The target is a SinR family protein from Cystobacterineae.

Target sequence: MFYVTYDLRAPGKNYESLWGRLAALGAKRVLESVWAVSVTGTATDVYNHLVPYIDNNDRLLVVNSADSTWTGRTVLADPRTV

Starting nanobody, numbered sequentially along the chain: QVQLVESGGGSVQAGGSLRLSCAASGRTFSTYDMAWFRQAPGKERENVAVIASSSRLLYYAESVKGRFTISRDNAKNTVYLQMNSLKPEDTAVYYCAAADPNGRIYEGGYDADYWGQGTQVTVSS

Predicted complex (target, then binder):
């Protein structure tokens, strides 16, 4: 399972294509800027699938959560210690 | 714009196999993420499998992992669902779906632009 998180930084850009592409993979939106997606593939494959739909100044992070150990309802900070 | 036509449904005994096909019309099949959904009577439609346009990302529902295989042939504009070790709980209408990633509005849940009319799969014990 992967977590996809982003900072969208282009005011006025239409990001519905980004969100639609995530939804089409069966991804679920967990927070306004965090999605969970359960696909076979690599984090790089997920990143490359999404990167055409963000602006150059946007930030995108894909995390492979192989152990899937996380908790939270109102996520505040990194729950796994950094 | 894009029409999706499923085929290969039918009746089979438990433990049997079926292969569903979905023929797509339209010039942009290779750019779409393709999926299979199913709906049993009295249940909500559920996502069964997805194959990304790149074919490098695959999704399977937990209930079908190891039994079902999604694949695509971009030269034939066709997506397949190979269903092995079928169980009576796999009985449903199976729908092919396609998502065009450009110009989409997200409204929650699975978001697909085009749907087929469905093909019945019936698995008897």
């Amino acid at each position: 399972m992967f977590y996809v998180t982003y900072d969208l930084r282009a005011p006025g850009k239409n990001y519905e294509s980004l969100w639609g592409r995530l939804a089409a993979l069966g991804a679920k939106r967990v927070l306004e800027s965090v999605w969970a997606v359960s696909v076979t593939g690599t984090a790089t494959d997920v990143y490359n699938h999404l990167v055409p739909y963000i602006d150059n100044n946007d930030r995108l992070l894909v995390v492979n959560s192989a152990d899937s150990t996380w908790t939270g309802r109102t996520v505040l900070a990194d729950p796994r210690t950094v | 714009q894009v029409q999706l036509v499923e085929s290969g449904g039918g009746s089979v005994q438990a433990g049997g196999s079926l292969r569903l096909s979905c023929a797509a019309s339209g010039r942009t099949f290779s750019t779409y993420d393709m999926a299979w959904f199913r709906q049993a009577p009295g249940k909500e439609r559920e996502n069964v499998a997805v194959i990304a346009s790149s074919s490098r990302l695959l999704y399977y529902a937990e209930s079908v992992k190891g039994r079902f295989t999604i694949s695509r042939d971009n030269a034939k504009n066709t997506v397949y669902l190979q269903m092995n070790s079928l169980k009576p709980e796999d009985t449903a209408v199976y729908y092919c779906a396609a998502a065009d990633p450009n110009g989409r509005i997200y409204e929650g849940g699975y978001d697909a632009d085009y749907w087929g009319q469905g093909t019945q799969v019936t698995v008897s014990s």

All structures and outcomes described here are computed predictions that have not been verified by measurement.

## Step 1

V50A/L57N/R104K/Y106N alters CDR2 and CDR3. Leu57 lies against target Asp45, Val46 and His49, and Tyr106 against target Trp19 and Ala23; Val50 and Arg104 only graze the target. The change is predicted to hurt binding, so the starting design remains the parent. The variant cannot be placed reliably, perhaps because three side chains lose nonpolar surface.

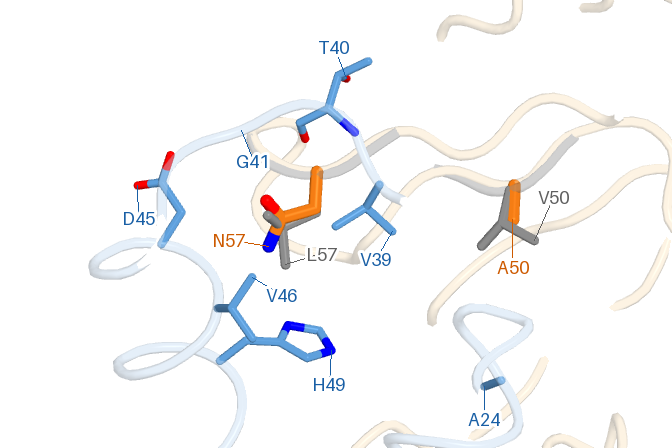
L57N and V50A overlaid on the parent's pose near target Asp45, Val46 and His49, with old side chains gray, new ones orange and target residues blue. Throughout, dashed lines are the polar contacts of just the one model drawn; the description keeps to bonds found in a majority of the models.

## Step 2

A52W/R56I/L57R/G103N replaces Leu57 along with Arg56, which forms a salt bridge with target Asp45. Ala52 brushes target His49, and the Gly103 backbone hydrogen-bonds to target Ser17. The set likely disfavors complex formation in the model and is dropped. No dependable pose emerges; the removed ion pair and added bulk are both possible causes.

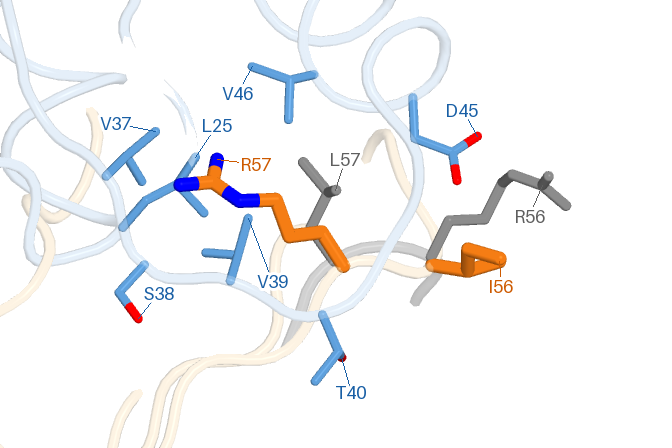
L57R and R56I overlaid on the parent's pose near target Thr40, Asp45 and Val46.

## Step 3

D33N changes the CDR1 aspartate that forms a salt bridge with target Arg21. Compared with the parent, it is predicted to reduce affinity and is not kept. The binding mode becomes uncertain. Asparagine is similar in size but neutral, suggesting that this parent relies on the charge.

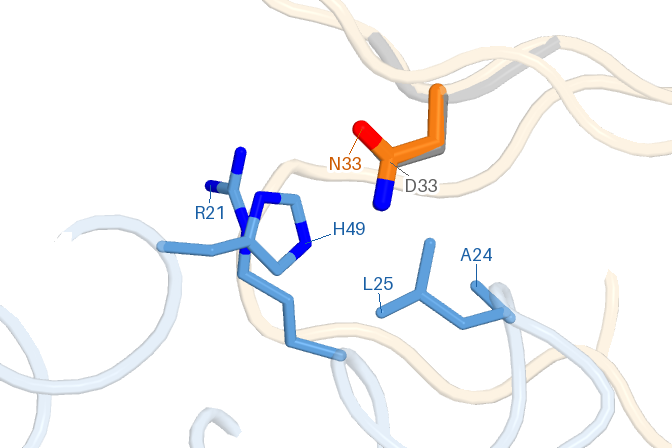
D33N overlaid on the parent's pose near target Arg21 and His49.

## Step 4

Y110Q replaces a CDR3 tyrosine resting on target Ala24. Taken on its own, it appears to disfavor predicted binding and is discarded. The model finds no convincing pose, possibly because a flexible amide covers the small nonpolar alanine less well than a ring.

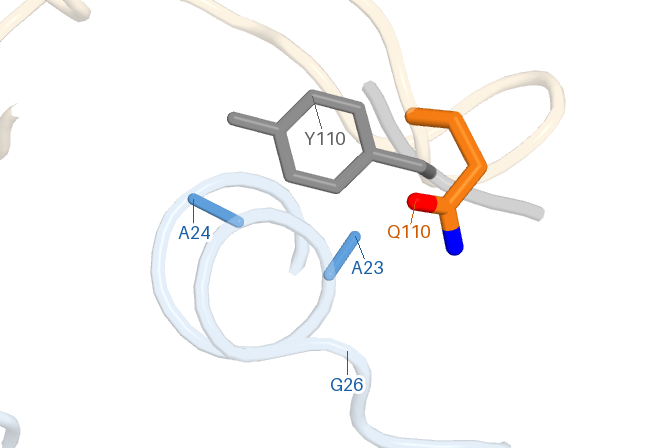
Y110Q beside target Ala23, Ala24 and Gly26.

## Step 5

G103R/R104P/I105M/Y106S rewrites the middle of CDR3. Gly103 bonds to target Ser17, Arg104 skims target Ser17 and Gly20, Ile105 meets target Glu16, and Tyr106 covers target Trp19 and Ala23. When the set is applied, modelled contact with the target should strengthen, and the variant becomes the parent.

Met105 lies over target Gly20 and Arg21 and hydrogen-bonds through its backbone to target Ser17. The backbones of binder Asp100, Pro101 and Arg103 all bond to target Arg21, while Pro104 and Ser106 make only light contact. The loop probably fits the target helix better, though no single substitution can be credited.

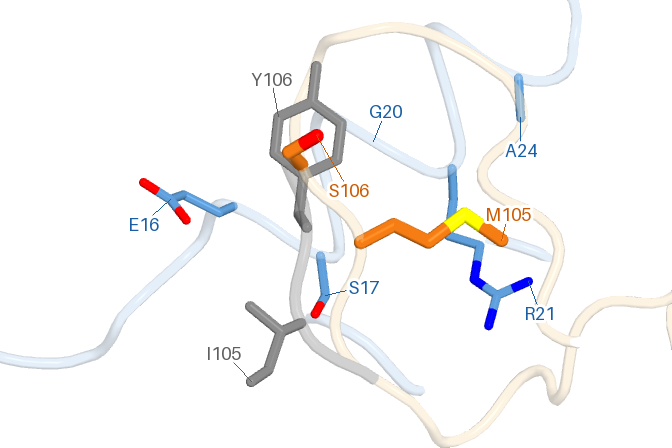
I105M and Y106S, with the old binder overlaid on the new pose, near target Glu16, Ser17, Gly20 and Arg21.

## Step 6

Y59G/R103H replaces CDR2 Tyr59, which covers target Leu25 and Gly26, and Arg103, whose backbone bonds to target Arg21. The predicted outcome is a destabilized complex, so the parent stands. Gly59 and His103 touch the target only faintly, and binder residues 100, 101 and 103 lose their bonds to target Arg21. These losses and the missing ring probably outweigh gains elsewhere, such as binder Val50 meeting target Leu25.

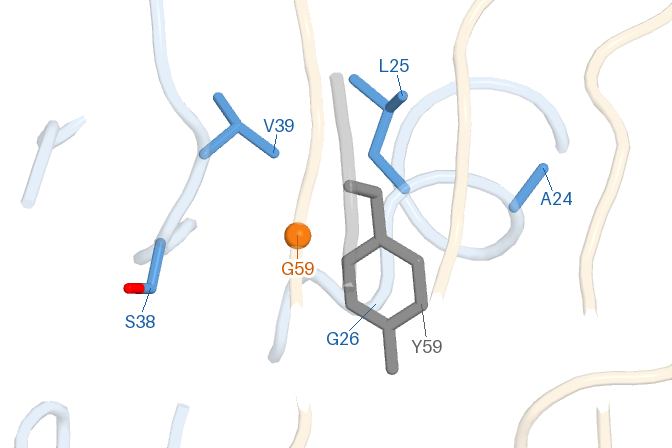
Y59G near target Leu25, Gly26, Ser38 and Val39.

## Step 7

D33N/R56L/Y59S/E107Q changes the partners of target Arg21, Asp45 and Leu25, together with CDR3 Glu107, which touches target Trp19 and pairs with target Arg29. The change is predicted to hurt binding severely and is rejected. No reliable pose remains, plausibly because three charges and an aromatic ring disappear together.

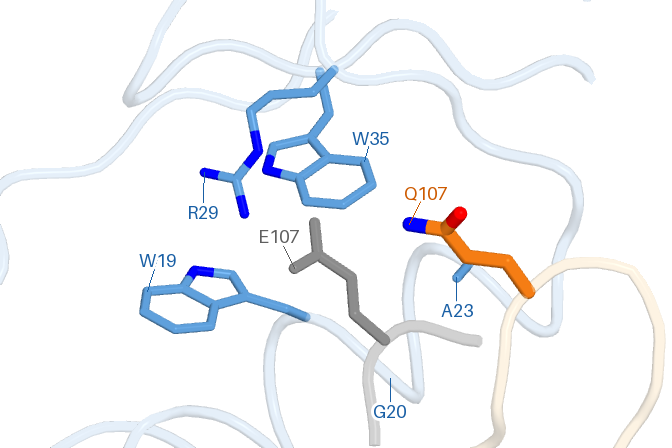
E107Q overlaid on the parent's pose near target Trp19, Arg29 and Trp35.

## Step 8

A52I/A99I enlarges two alanines, one in CDR2 grazing target His49 and one in CDR3 grazing target Arg21. The pair likely favors complex formation in the model and is carried forward. Ile52 settles against target Leu25 and His49 while Ile99 stays marginal, so better nonpolar filling at 52 is a plausible but untested explanation. Binder Ser55 now meets target Asp45 in place of Arg56. The salt bridge between binder Asp33 and target Arg21 is lost, and so seems dispensable here.

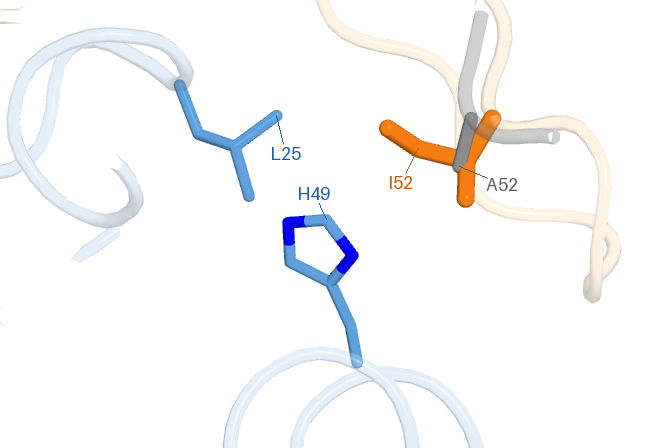
A52I beside target Leu25 and His49.

## Step 9

S55G removes the CDR2 side chain lying against target Asp45. Compared with the parent, it is predicted to enhance affinity, and it is adopted. Gly55 makes no lasting contact, but binder Arg56 again rests against target Asp45. Glycine may give the loop the room or flexibility to seat its neighbor.

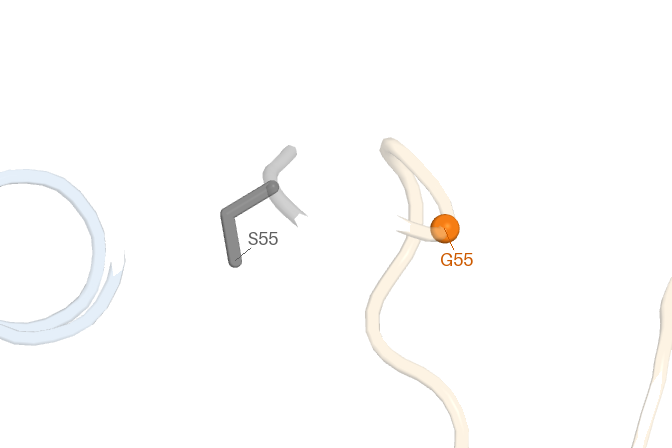
S55G, with the old binder overlaid on the new pose and no target residue close enough to draw.

## Step 10

G108Y/G109Y/D111E/A112P alters the end of CDR3. Gly108 and Gly109 skim the target helix around Ala23, while Asp111 and Ala112 have no persistent contact. Taken together, the substitutions appear to favor predicted binding and define the new parent.

None of the new residues touches the target consistently. Binder Pro101 regains its bond to target Arg21, Ser106 meets target Glu16, and Glu107 shifts from target Trp19 to Trp35. The benefit may be indirect, since replacing glycines and adding proline can stiffen a loop.

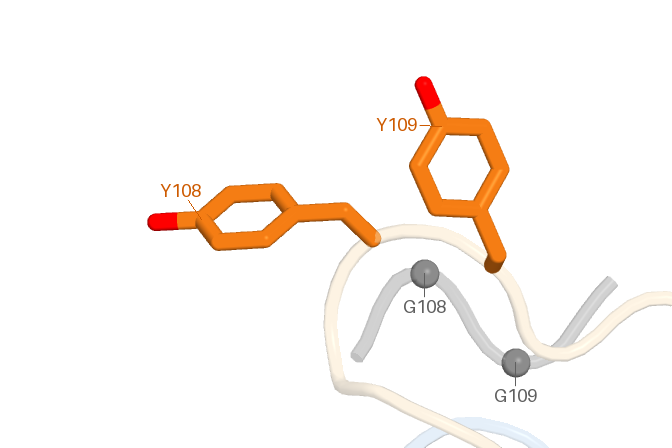
G109Y and G108Y, with the old binder overlaid on the new pose and no target residue close enough to draw.

## Step 11

L58I/Y59I/P101S/S106M affects both loops. Leu58 lies against target Thr40 and shares a backbone hydrogen bond with it, and Tyr59 covers target Leu25 and Gly26. Pro101 bonds to target Arg21 and Tyr53, and Ser106 touches target Glu16. When the set is applied, modelled contact should weaken sharply, so the parent is retained.

Ile58 keeps only the backbone bond, Ile59 trades target Gly26 for Val39, and Met106 still meets target Glu16. Binder residues 100, 101 and 103 all release target Arg21, a likely cause that the returning Asp33 salt bridge does not offset.

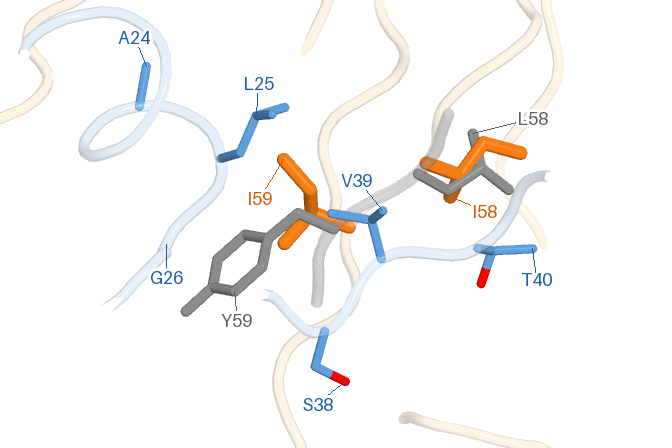
Y59I and L58I near target Leu25, Val39 and Thr40.

## Step 12

L57I/Y59K/N102L/S106V replaces Leu57, nested among target Gly41, Asp45, Val46 and His49, and Tyr59, over target Leu25. Asn102 brushes target Arg21, and Ser106 meets target Glu16. The predicted outcome is a strongly destabilized complex, and the variant is dropped. Its pose is unresolved; altered branching at 57 or a charge beside target Leu25 could be responsible.

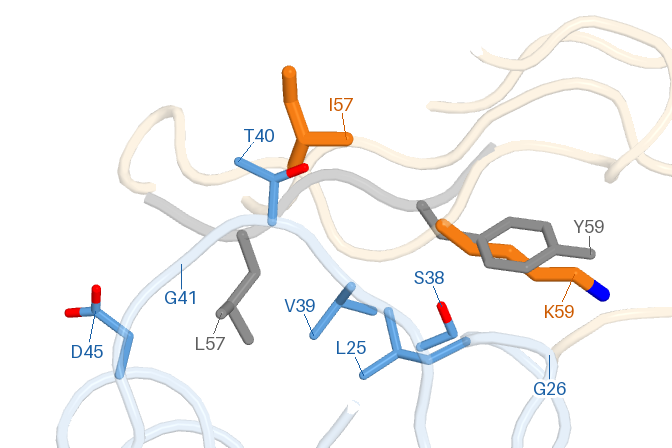
L57I and Y59K overlaid on the parent's pose near target Leu25, Gly41 and Asp45.

## Step 13

D33L/R56S/L57N/Y110K changes Arg56 and Leu57 at target Asp45, and Tyr110, which now spans target Gly20, Ala23 and Ala24. Asp33 only grazes target His49. The change is predicted to hurt binding greatly and is not kept. The model cannot settle on a pose, consistent with losing CDR2 and CDR3 anchors at once.

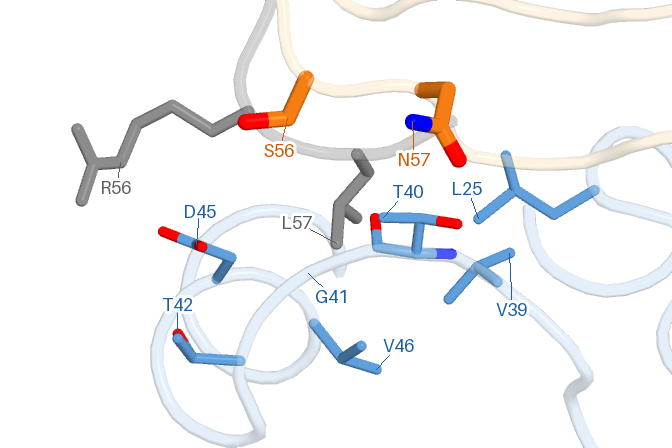
L57N and R56S overlaid on the parent's pose near target Gly41, Asp45 and Val46.

## Step 14

R56K/L57A changes only the salt bridge partner of target Asp45 and the adjacent leucine that reaches target Val46 and His49. The pair likely disfavors complex formation strongly in the model, and the parent stands. No trustworthy pose results although the positive charge is preserved. Alanine may leave a gap, or lysine may pair less well than arginine.

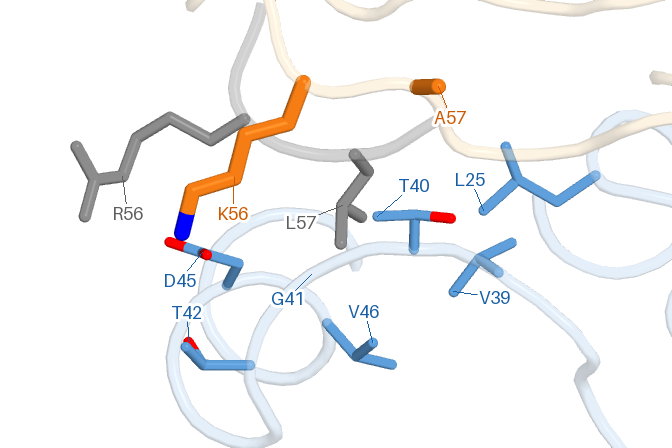
L57A and R56K overlaid on the parent's pose near target Gly41, Asp45 and Val46.

## Step 15

D33N/I52R/I99F/Y110N replaces Ile52, against target His49, and Tyr110, over target Gly20, Ala23 and Ala24; Asp33 and Ile99 make only glancing contacts. Compared with the parent, the set is predicted to reduce affinity greatly and is discarded. The variant has no well-defined placement, perhaps because two largely nonpolar contacts turn polar.

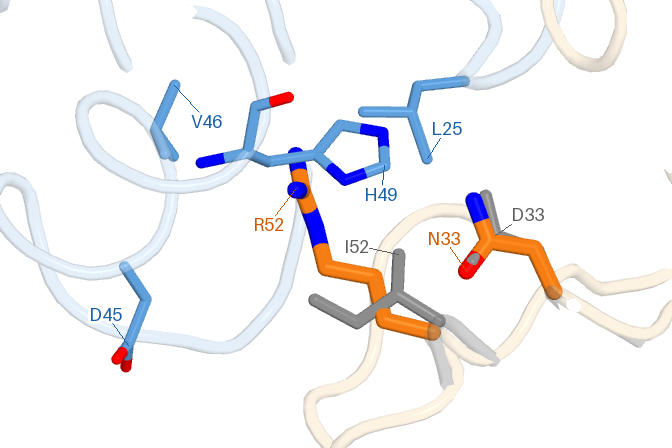
I52R and D33N overlaid on the parent's pose near target Leu25 and His49.

## Step 16

R56Y/D100Q replaces the arginine paired with target Asp45 and the aspartate whose backbone bonds to target Arg21. Taken together, they appear to disfavor predicted binding and are not adopted. Gln100 keeps the backbone bond, and Tyr56 still lies against target Asp45 but cannot form a salt bridge, the likeliest source of the decline.

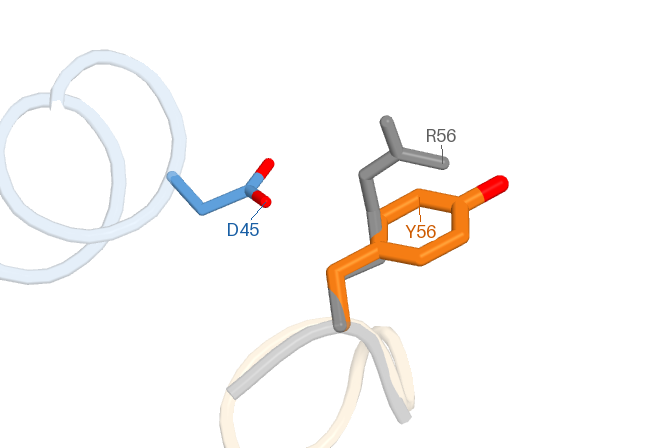
R56Y beside target Asp45.

## Step 17

E107F replaces the glutamate that pairs with target Arg29 and rests on target Trp35. When it is applied, modelled contact should weaken, so the parent is kept. Phe107 reaches target Trp19, Ala23 and Trp35, but the salt bridge is gone and binder Tyr110 leaves target Gly20 and Ala23. Charge seems to matter more here than added nonpolar surface.

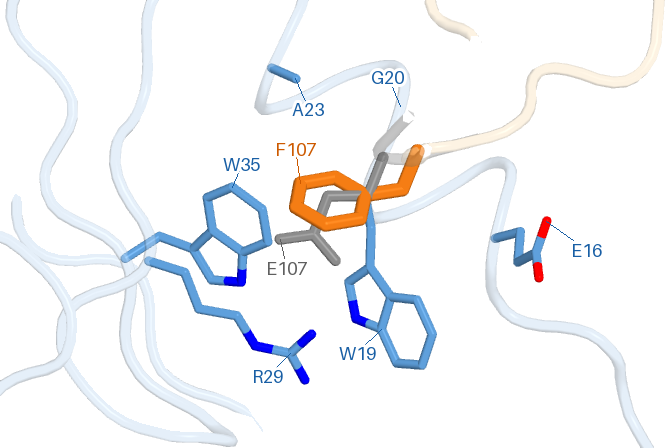
E107F among target Trp19, Ala23, Arg29 and Trp35.

## Step 18

R56H/L58M/R103L/S106K changes the partners of target Asp45, Thr40, Arg21 and Glu16, respectively. The predicted outcome is a much less stable complex, and the variant is rejected. Met58 and Leu103 preserve the earlier contacts, His56 touches target Asp45 without a salt bridge, and Lys106 only skims target Glu16. The lost ion pair probably contributes, but the contacts do not fully explain so large a drop.

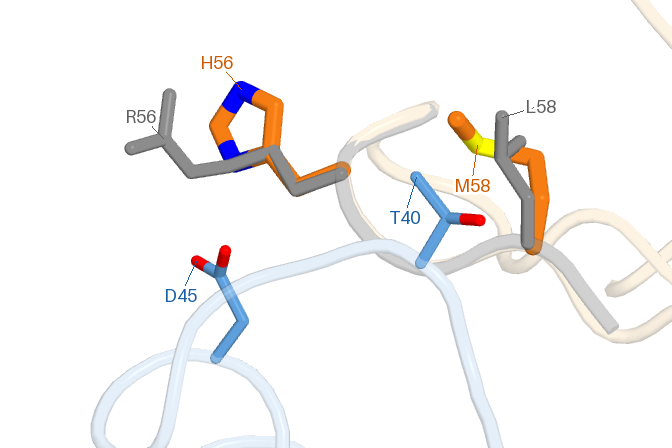
R56H and L58M beside target Thr40 and Asp45.

## Step 19

Y59L/M105Y/E107Y/Y110M replaces Tyr59 at target Leu25, Glu107 at target Arg29, and Met105 and Tyr110, which both cover target Gly20 and Ala24. The change is predicted to hurt binding severely and is dropped. Leu59 still meets target Leu25, and Tyr107 reduces the salt bridge to a hydrogen bond. Tyr105 and Met110 make only slight contact, and binder Asp100 and Arg103 release target Arg21, suggesting that CDR3 no longer seats on the helix.

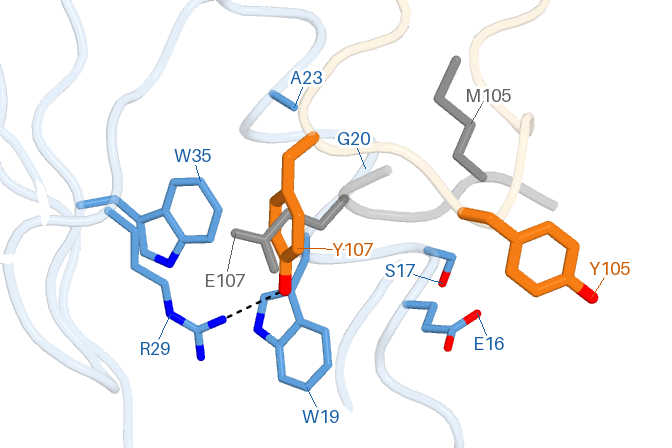
E107Y and M105Y near target Ser17, Trp19, Arg29 and Trp35.

## Final design

The best design is the parent from step 10, which combines steps 5, 8, 9 and 10. It is predicted to bind far better than the start, with a confidently modelled interface.

Final sequence: QVQLVESGGGSVQAGGSLRLSCAASGRTFSTYDMAWFRQAPGKERENVAVIISSGRLLYYAESVKGRFTISRDNAKNTVYLQMNSLKPEDTAVYYCAAIDPNRPMSEYYYEPDYWGQGTQVTVSS

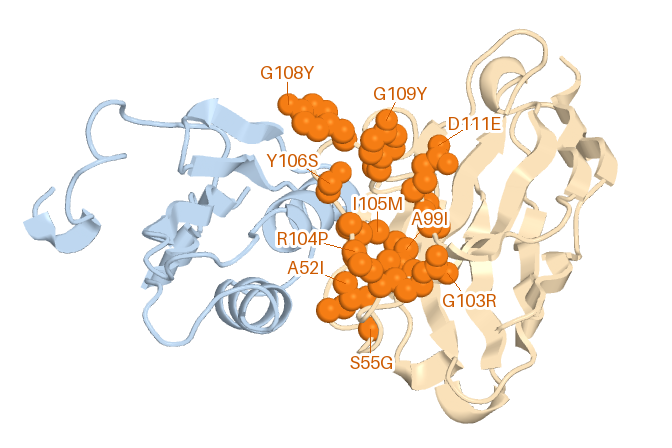
The whole final complex, with the target pale blue, the binder pale orange and side chains that differ from the start as orange spheres.

In CDR2, the predictions favor Arg56 paired with target Asp45, Leu57 among target Gly41, Val46 and His49, and Tyr59 over target Leu25 and Gly26. Every variant replacing one of these fares worse, though none changes it alone. Nonpolar Ile52 against target His49, glycine at 55, and a backbone bond from Leu58 to target Thr40 complete this side.

In CDR3, they favor a loop whose backbone bonds to target Arg21 from positions 100, 101 and 103, and to target Ser17 from 105. Met105 and aromatic Tyr110 cover the small target residues Gly20 and Ala24, while acidic Glu107 pairs with target Arg29.

The predictions argue against removing the charge at binder position 56 or 107, even for a ring that keeps contact. They also disfavor small or polar replacements at 57, loss of the ring at 59 or 110, and changes that pull the CDR3 backbone away from target Arg21.